# Side-chain swaps in a nanobody against RlpA

The target was the probable endolytic peptidoglycan transglycosylase RlpA: MLFKTLSILAIAVTGLSPIKAKAASGCSLASHYGVGDGYHGQTTANGEKYNAYEKSVAHKWLPFGTKLIVTNQQNGKSVIVRVNDRGPYVGGRDLDLSYGAFSSIALPSQGVANICYATL

The starting nanobody, numbered sequentially along its chain, was: EVQLVESGGRLVRTGGSLRLSCAASGSISSINFMGWFRQAPGKEREVVALINAGDGKTWHADFVKGRFTISRDNAKNTVYLQMNSLKPEDTAVYYCAALGLRRGRRYWGQGTQVTVSS

Folding the sequences together gives this model.
């Protein structure tokens, strides 16, 4: 009973902790953008100049400035990225990574990687 | 299930040093990261440092770079936060955390109070 009640209360009990309603995690495909497509140097959705070689990420709705830890499921490599853009708006992908972020965990020639992520 | 037990929080003077410890037990094979978060009164929780449970690579928030160092005792499933050059703005409850990304699991310790006096 205690551990089953703790599982239900873990949501309520951890609700007393510093965890915010904005916490998010998931696993999906991720792609990269900004090199060879004309987007490097353009303005992102948060109004900054896009630098494809920094560690950033596009997400549909997470607040700008949110940090994510992103892990490539196949090789275990990880990168921390900051949300500065919106999208992708296609099924099966939660994240579009900057070229620099993607390159740190996968070969860009792969086009996509299977990743898991969590807000920090 | 994962249990995290912090220790080491106390009152220290500005410029002082402190080491926090976090011992992990339970079903830790699914954990990808361990680390430290902090929450000051009236502020949102913020990440301080993370360590990858697999390869040991570390990350530190900019506001603590050069002052705080996360490390791990691989044999004991224990992580540490060495805190140097402490400032009054470092006063917070420090939480150990363990993150399992695949299933979105998050585990938290009870918190340990660090207070830095002027």
């Amino acid at each position: 009973m205690l551990f089953k009640t703790l599982s239900i209360l873990a949501i309520a009990v951890t609700g007393l902790s510093p965890i915010k309603a904005k916490a998010a995690s998931g696993c999906s495909l991720a792609s990269h953008y900004g090199v060879g497509d004309g987007y490097h140097g353009q303005t992102t959705a948060n109004g900054e100049k896009y630098n494809a070689y920094e560690k950033s990420v596009a997400h549909k709705w997470l607040p700008f400035g949110t940090k994510l830890i992103v892990t490539n499921q196949q090789n275990g490599k990880s990168v921390i990225v900051r949300v500065n853009d919106r999208g992708p708006y296609v099924g099966g992908r939660d994240l579009d990574l900057s070229y620099g972020a993607f390159s740190s965990i996968a070969l860009p020639s792969q086009g996509v990687a299977n990743i898991c992520y969590a807000t920090l | 299930e994962v249990q995290l037990v912090e220790s080491g929080g106390r009152l220290v003077r500005t410029g002082g040093s402190l080491r926090l410890s976090c011992a992990a037990s339970g079903s830790i094979s699914s954990i990808n990261f361990m680390g430290w978060f902090r929450q000051a009164p009236g502020k949102e929780r913020e990440v301080v440092a993370l360590i990858n449970a697999g390869d040991g690579k570390t990350w530190h928030a900019d506001f603590v770079k050069g002052r705080f160092t996360i490390s791990r005792d691989n044999a004991k499933n224990t992580v540490y936060l060495q805190m140097n050059s402490l400032k009054p703005e470092d006063t917070a409850v420090y939480y150990c955390a363990a993150l399992g990304l695949r299933r979105g699991r998050r585990y938290w310790g009870q918190g340990t109070q660090v207070t830095v006096s002027s």

All structures and binding outcomes here were predicted by computation, not measured in an assay.

## Step 1: Arg102Asn and Gly104Asn

With Arg102Asn and Gly104Asn, both in the binder's CDR3 loop, predicted affinity fell. Arg102 had hydrogen-bonded to target Gln73, and Gly104 had grazed target Ser25. The shorter asparagine may not have reached Gln73, but the variant had no reliable pose to confirm this. The starting design remained the running best.

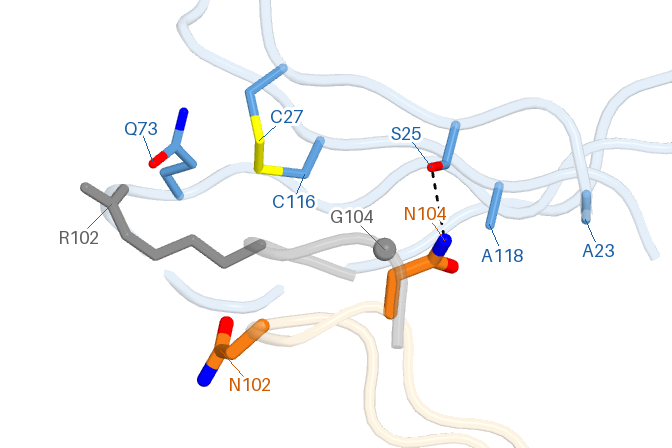
Arg102Asn and Gly104Asn near target Ser25 and Gln73, with old side chains gray, new ones orange and target residues blue. Here and below, any dashes link polar atoms that lie close in one sampled model; the text goes by what most predictions agree on, which may be fewer bonds.

## Step 2: Phe33Trp, Gly104Asp and Arg106Lys

The predicted grip of the Phe33Trp, Gly104Asp and Arg106Lys variant was looser than the running best's. Phe33 in CDR1 had rested against target Ile69 and Ser78, while Arg106 in CDR3 had hydrogen-bonded to the backbone and side chain of target Thr119. The new contacts were uncertain, but conserving an aromatic ring and a positive charge was not enough in this combination.

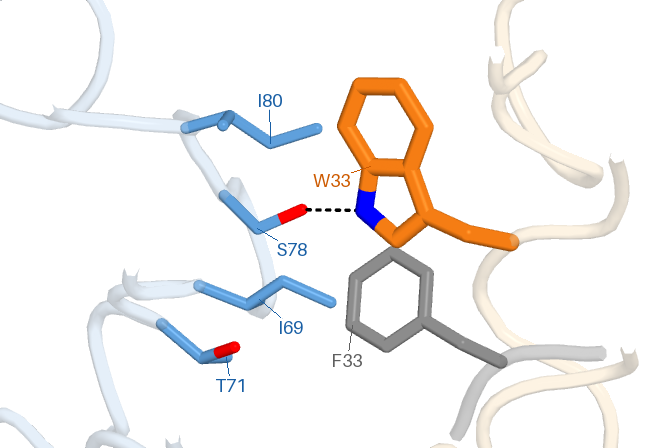
Phe33Trp beside target Ile69, Thr71, Ser78 and Ile80.

## Step 3: Phe33Gln, Gly104Gln and Arg106Phe

Here Phe33Gln, Gly104Gln and Arg106Phe sharply lowered predicted binding, and no dependable pose emerged. Phenylalanine's side chain cannot donate the hydrogen bonds that Arg106 had made to target Thr119, and polar glutamine probably covered target Ile69 less well than Phe33 had.

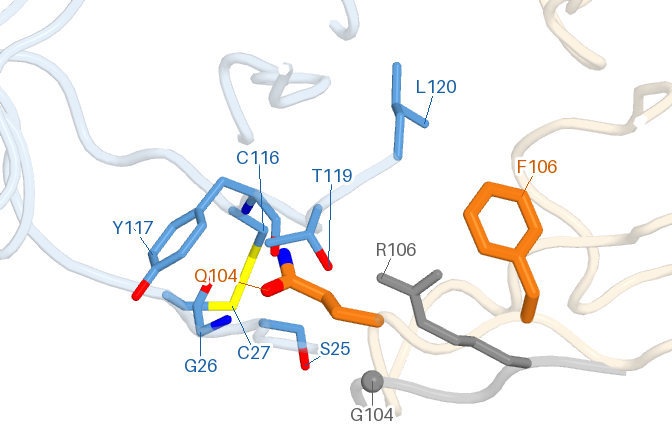
Arg106Phe and Gly104Gln with target Ser25, Thr119 and Leu120.

## Step 4: Leu50Val, Asn52Gly and Leu101Glu

The Leu50Val, Asn52Gly and Leu101Glu variant was dropped, as it was predicted to bind far worse. In CDR2, Leu50 had leaned on target Leu120, and Asn52 had brushed target Gly76 and Ser78. Leu101 in CDR3 had covered target Cys116 and Ala118. The variant could not be placed reliably, but shortening one leucine and replacing another with a charge plausibly weakened nonpolar packing.

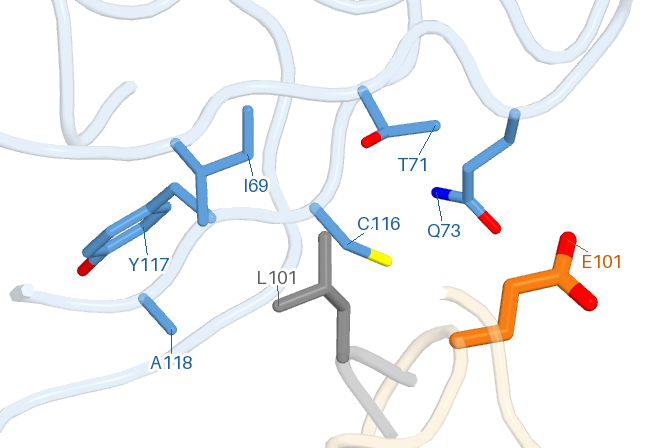
Leu101Glu near target Ile69, Cys116 and Ala118.

## Step 5: Phe33Leu and Arg106Val

With Phe33Leu and Arg106Val, computed affinity fell steeply, and the binding geometry was unresolved. Leucine kept the nonpolar character that Phe33 had offered target Ile69, whereas valine had no polar tip to replace Arg106's bonds to target Thr119. That loss was a plausible cause, though neither swap was tested alone.

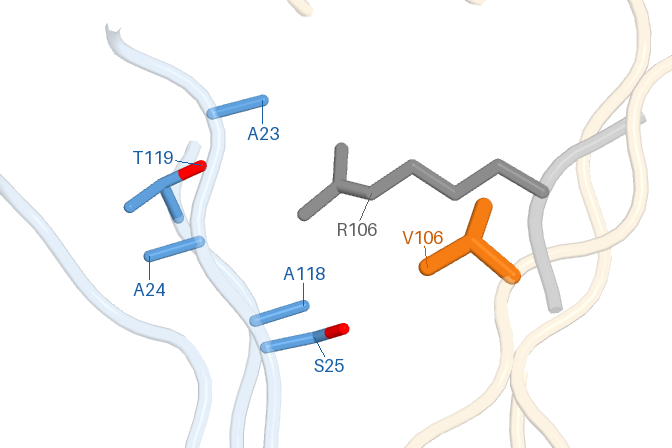
Arg106Val near target Ala23, Ala118 and Thr119.

## Step 6: Leu99Thr, Leu101Arg and Arg106His

The modelled grip of the Leu99Thr, Leu101Arg and Arg106His variant was far looser than the running best's. Leu99 in CDR3 had only skimmed target Leu120. Without a trustworthy pose, chemistry suggested two other liabilities: a charge where Leu101 had met target Cys116 and Ala118, and a histidine with less reach toward target Thr119.

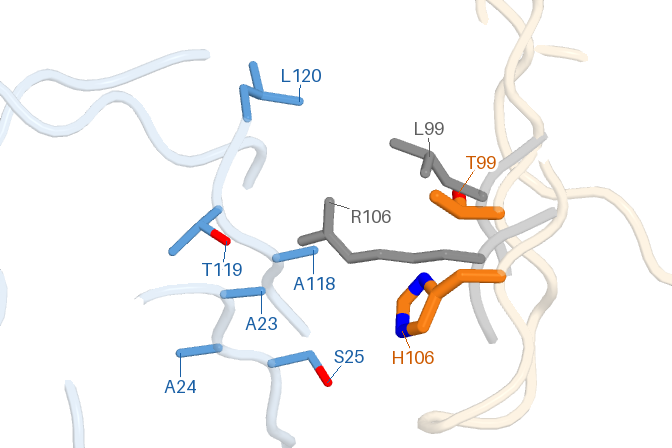
Arg106His and Leu99Thr with target Ala118, Thr119 and Leu120.

## Step 7: Arg102Gly and Arg106Thr

Here Arg102Gly and Arg106Thr greatly lowered predicted binding and left the pose in doubt. The swaps removed the long side chains that had bonded to target Gln73 and Thr119. Threonine can form hydrogen bonds, but its hydroxyl probably lay too close to the binder's backbone to stand in for arginine.

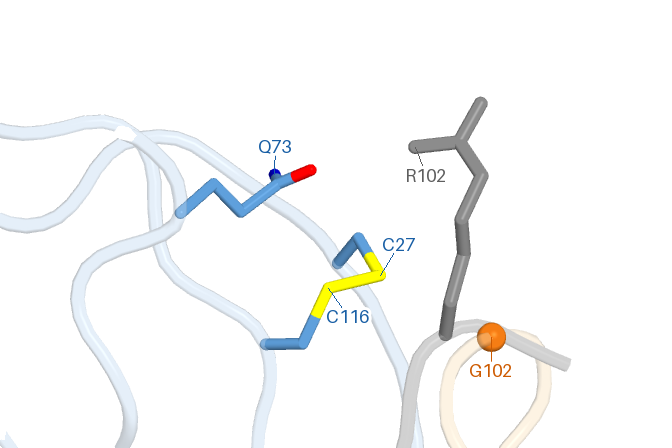
Arg102Gly near target Cys27, Gln73 and Cys116.

## Step 8: Gly100Asp, Gly104Gln and Arg106Glu

The Gly100Asp, Gly104Gln and Arg106Glu variant was set aside, with far worse predicted binding. Gly100 in CDR3 had made no lasting target contact, and the new contacts could not be established. Arg106 had bonded to the backbone of target Thr119, presumably as a donor, a role that negatively charged glutamate cannot fill.

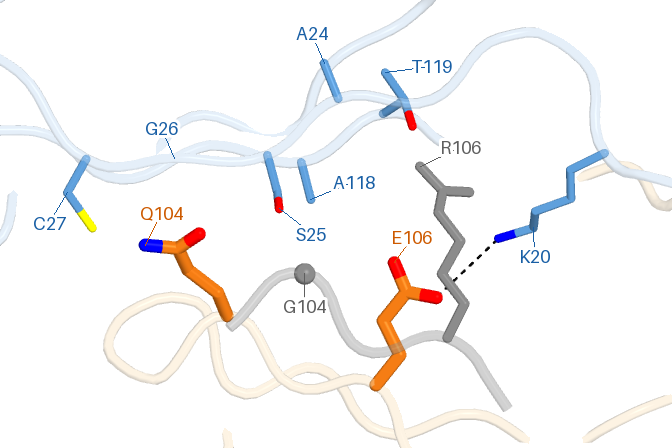
Arg106Glu and Gly104Gln with target Lys20, Ser25 and Thr119.

## Step 9: Gly104Ala and Arg106Pro

With Gly104Ala and Arg106Pro, expected affinity fell a long way. No convincing pose was found. Proline offered nothing to replace the arginine's hydrogen bonds to target Thr119, and both swaps restricted backbone freedom, which may have distorted CDR3.

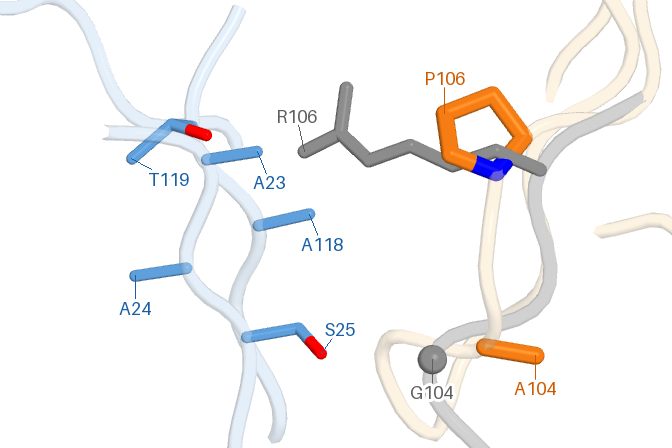
Arg106Pro and Gly104Ala near target Ala24, Ser25 and Thr119.

## Step 10: Ala53Val, Gly104Gln and Arg105Ile

The predicted grip of the Ala53Val, Gly104Gln and Arg105Ile variant was much looser than the running best's. Neither Ala53 in CDR2 nor Arg105 in CDR3 had touched the target consistently, Gly104 had only grazed it, and the new pose was uncertain. Contacts therefore did not explain the loss, although the loop may have needed glycine's flexibility at position 104.

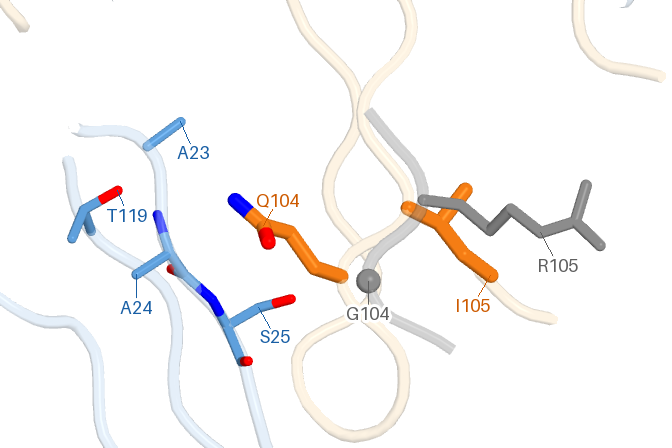
Gly104Gln and Arg105Ile near target Ala23, Ala24 and Ser25.

## Step 11: Leu101Trp and Arg102Ser

Here Leu101Trp and Arg102Ser lowered computed binding, so the starting design was still the running best. The variant lacked a reliable pose. Tryptophan may have been too bulky for leucine's place against target Cys116 and Ala118, and serine too short to keep arginine's bond to target Gln73.

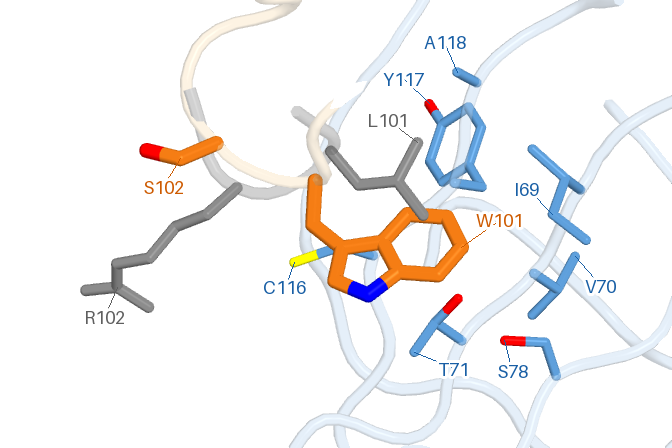
Leu101Trp and Arg102Ser with target Ile69, Cys116 and Ala118.

## Step 12: Gly100Asp, Arg105Leu and Arg106Gln

The Gly100Asp, Arg105Leu and Arg106Gln variant was a keeper, predicted to bind better, and became the running best. Asp100 made no steady contact, but Leu105 settled against target Lys20 and Lys22, whereas Arg105 had lacked a stable partner. Gln106 kept a hydrogen bond to the backbone of target Thr119, rested on target Ala23 and paired its own backbone with that of target Ala21.

The pose shifted. Binder Arg103 and Gly104 gained hydrogen bonds through their backbones to target Lys22 and Ala23, respectively, and binder Tyr107 met target Lys20. Meanwhile, binder Leu101 left target Cys116 and Ala118, and binder Arg102 lost target Gln73. A less positive CDR3 may have sat more comfortably beside the target's lysines, but no single swap could be credited.

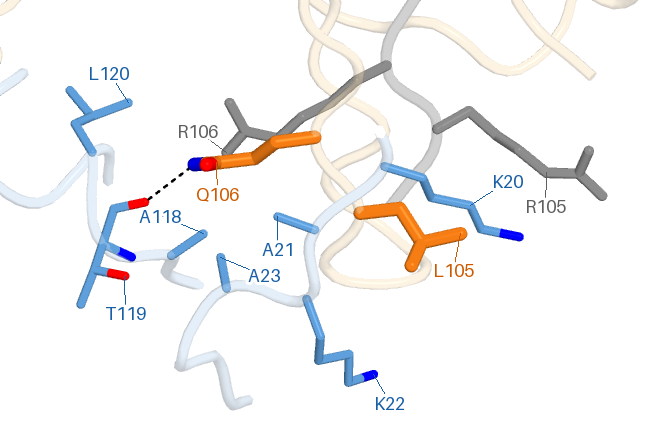
Arg106Gln and Arg105Leu with target Lys20, Ala21, Lys22, Ala23 and Thr119.

## Step 13: Lys57Asp and Gln106Arg

With Lys57Asp and Gln106Arg, predicted affinity fell below that of the new running best, and neither swap was kept. Position 57 in CDR2 had no steady contact before or after. Arg106 again bonded to both the backbone and side chain of target Thr119, and binder Val47 met target Leu120 as the pose moved. However, CDR3 lost its backbone bonds along target Ala21 to Ala23, and binder Leu105 left target Lys20. These contacts alone did not settle why the variant fared worse.

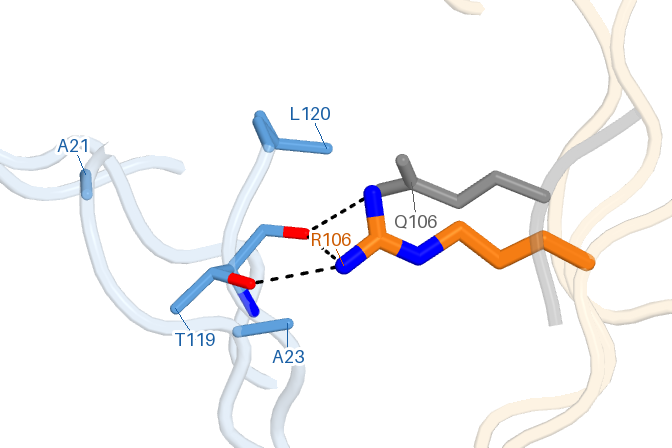
Gln106Arg near target Ala21, Ala23, Thr119 and Leu120.

## Step 14: Leu50Gln and Leu99Glu

The modelled grip of the Leu50Gln and Leu99Glu variant was far looser than the running best's. Leu50 had nestled against target Ile80 and Leu120, with Leu99 at the edge of the latter. The new arrangement was unresolved, but burying an amide or a carboxylate against such nonpolar residues would probably cost hydrogen bonds to water without replacing them.

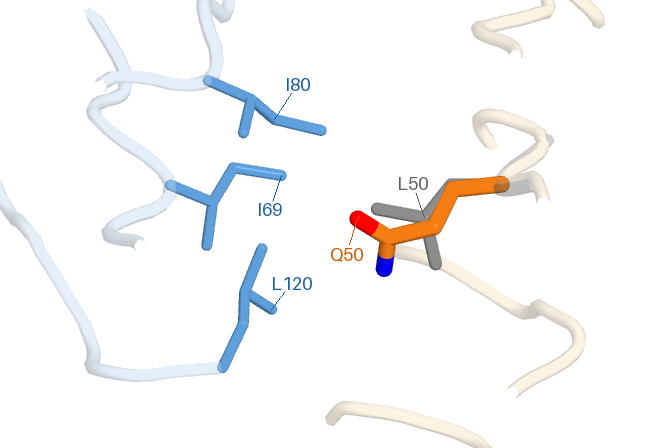
Leu50Gln beside target Ile69, Ile80 and Leu120.

## Step 15: Phe33Val and Gln106Arg

Here Phe33Val and Gln106Arg raised predicted binding, and both were carried into the running best. Val33 kept the contact with target Ile69 but gave up target Ser78. In the shifted pose, binder Asn52 hydrogen-bonded to that serine and to the backbone of target Gly76.

Arg106 regained its bond to the side chain of target Thr119, binder Val47 met target Leu120, and CDR3 lost the same contacts as in step 13. Because both steps included Gln106Arg, their opposite outcomes pointed to the accompanying swaps. The smaller valine may have made room for Asn52, Lys57Asp may have been harmful, or both.

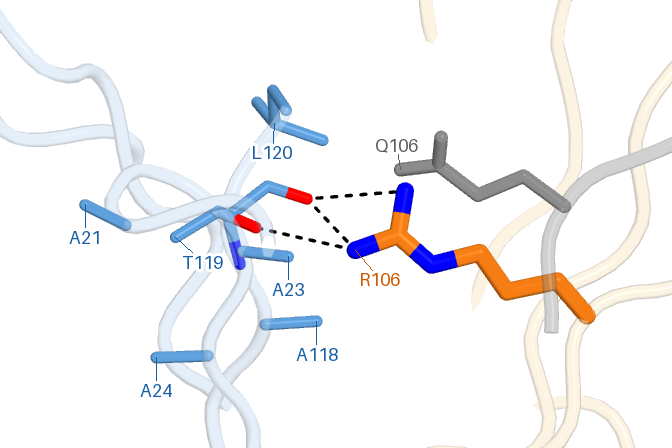
Gln106Arg with target Ala21, Ala23, Ala118 and Thr119.

## Step 16: Asn52Asp, Leu99Asp and Gly104Lys

The Asn52Asp, Leu99Asp and Gly104Lys variant was discarded, being predicted to bind far worse, with no dependable pose. Aspartate lacks the amide donor that Asn52 presumably offered the backbone of target Gly76. The other swaps placed charges where the binder had lightly touched target Ile69, Leu120 and Ser25, which may have added to the loss.

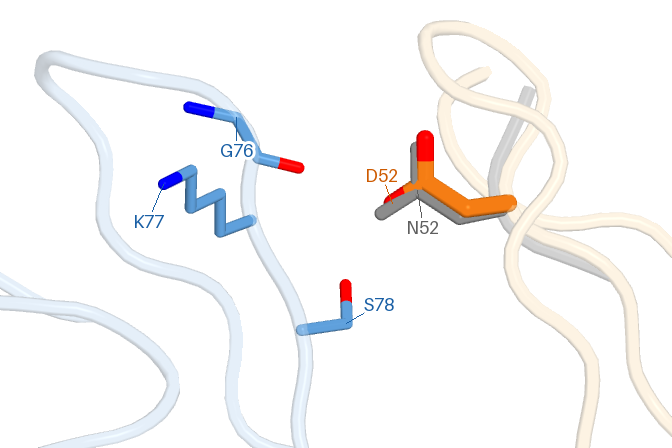
Asn52Asp beside target Gly76, Lys77 and Ser78.

## Step 17: Asn52Ser, Leu101Asp and Arg106Asn

With Asn52Ser, Leu101Asp and Arg106Asn, computed affinity fell sharply, and the binder could not be positioned with confidence. Leu101 had covered target Ile69 and Ala118, an unlikely home for a carboxylate. Serine and asparagine were polar but perhaps too short to preserve the bonds to target Gly76, Ser78 and Thr119.

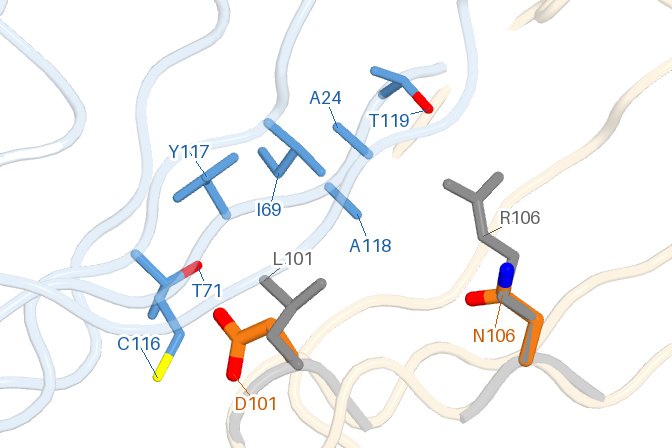
Leu101Asp and Arg106Asn with target Ile69, Ala118 and Thr119.

## Step 18: Val33Tyr, Leu50Met and Arg102Phe

The predicted grip of the Val33Tyr, Leu50Met and Arg102Phe variant was far looser than the running best's. Tyr33 kept target Ile69 and added packing and a hydrogen bond with target Ser78. Met50 still touched target Ile80 and Leu120, and Phe102 lay on target Cys116 as arginine had.

Yet the pose moved. Binder Val47 gained target Lys67, but binder Asn52 lost its bonds to target Gly76 and Ser78, and binder Leu101 left target Ala118. Tyrosine may have displaced Asn52, gaining contacts at its neighbor's expense.

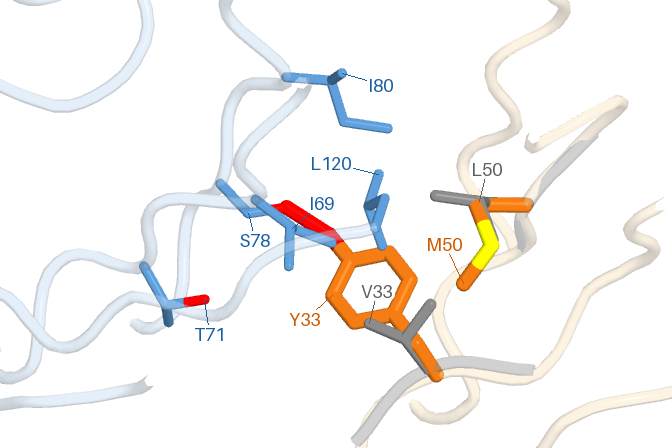
Val33Tyr and Leu50Met with target Ile69, Ser78, Ile80 and Leu120.

## The overall best design

The best design came from step 15: EVQLVESGGRLVRTGGSLRLSCAASGSISSINVMGWFRQAPGKEREVVALINAGDGKTWHADFVKGRFTISRDNAKNTVYLQMNSLKPEDTAVYYCAALDLRRGLRYWGQGTQVTVSS

It differed from the start by Phe33Val, Gly100Asp and Arg105Leu, with position 106 back at arginine. It was predicted to bind far better than the start, and its interface was modelled with moderate confidence.

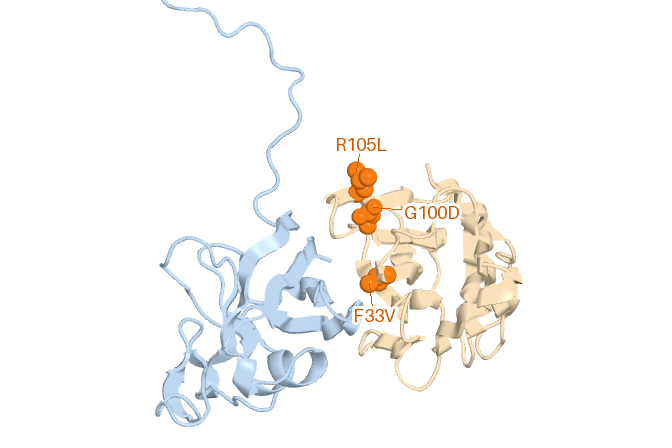
The final complex, with the target pale blue, the binder pale orange, and the Phe33Val, Gly100Asp and Arg105Leu side chains as orange spheres.

## What this target wants from a binder

The predictions favored nonpolar cover for the target's strands: binder Val33 and Leu101 on target Ile69, Leu101 also on target Ala118, binder Leu50 and Trp59 on target Ile80, and binder Phe37, Val47 and Leu50 around target Leu120. Binder Arg102 added packing against target Cys116.

They also favored well-placed hydrogen bonds, from binder Asn52 to target Gly76 and Ser78, and from binder Arg106 to target Thr119. A compact side chain at binder position 33 appeared to leave room for Asn52, and glutamine was the only substitute at 106 found in an improved design. Binder Asp100 and Leu105 made CDR3 less positive, though neither was a main contact in the final interface.

Since swaps always came in groups, the warnings were inferences. On the binder, the predictions argued against polar or charged replacements for Leu50, Leu99 and Leu101, tryptophan or tyrosine at 33, any side chain at Gly104, and short, acidic or nonpolar residues in place of Asn52 or Arg106.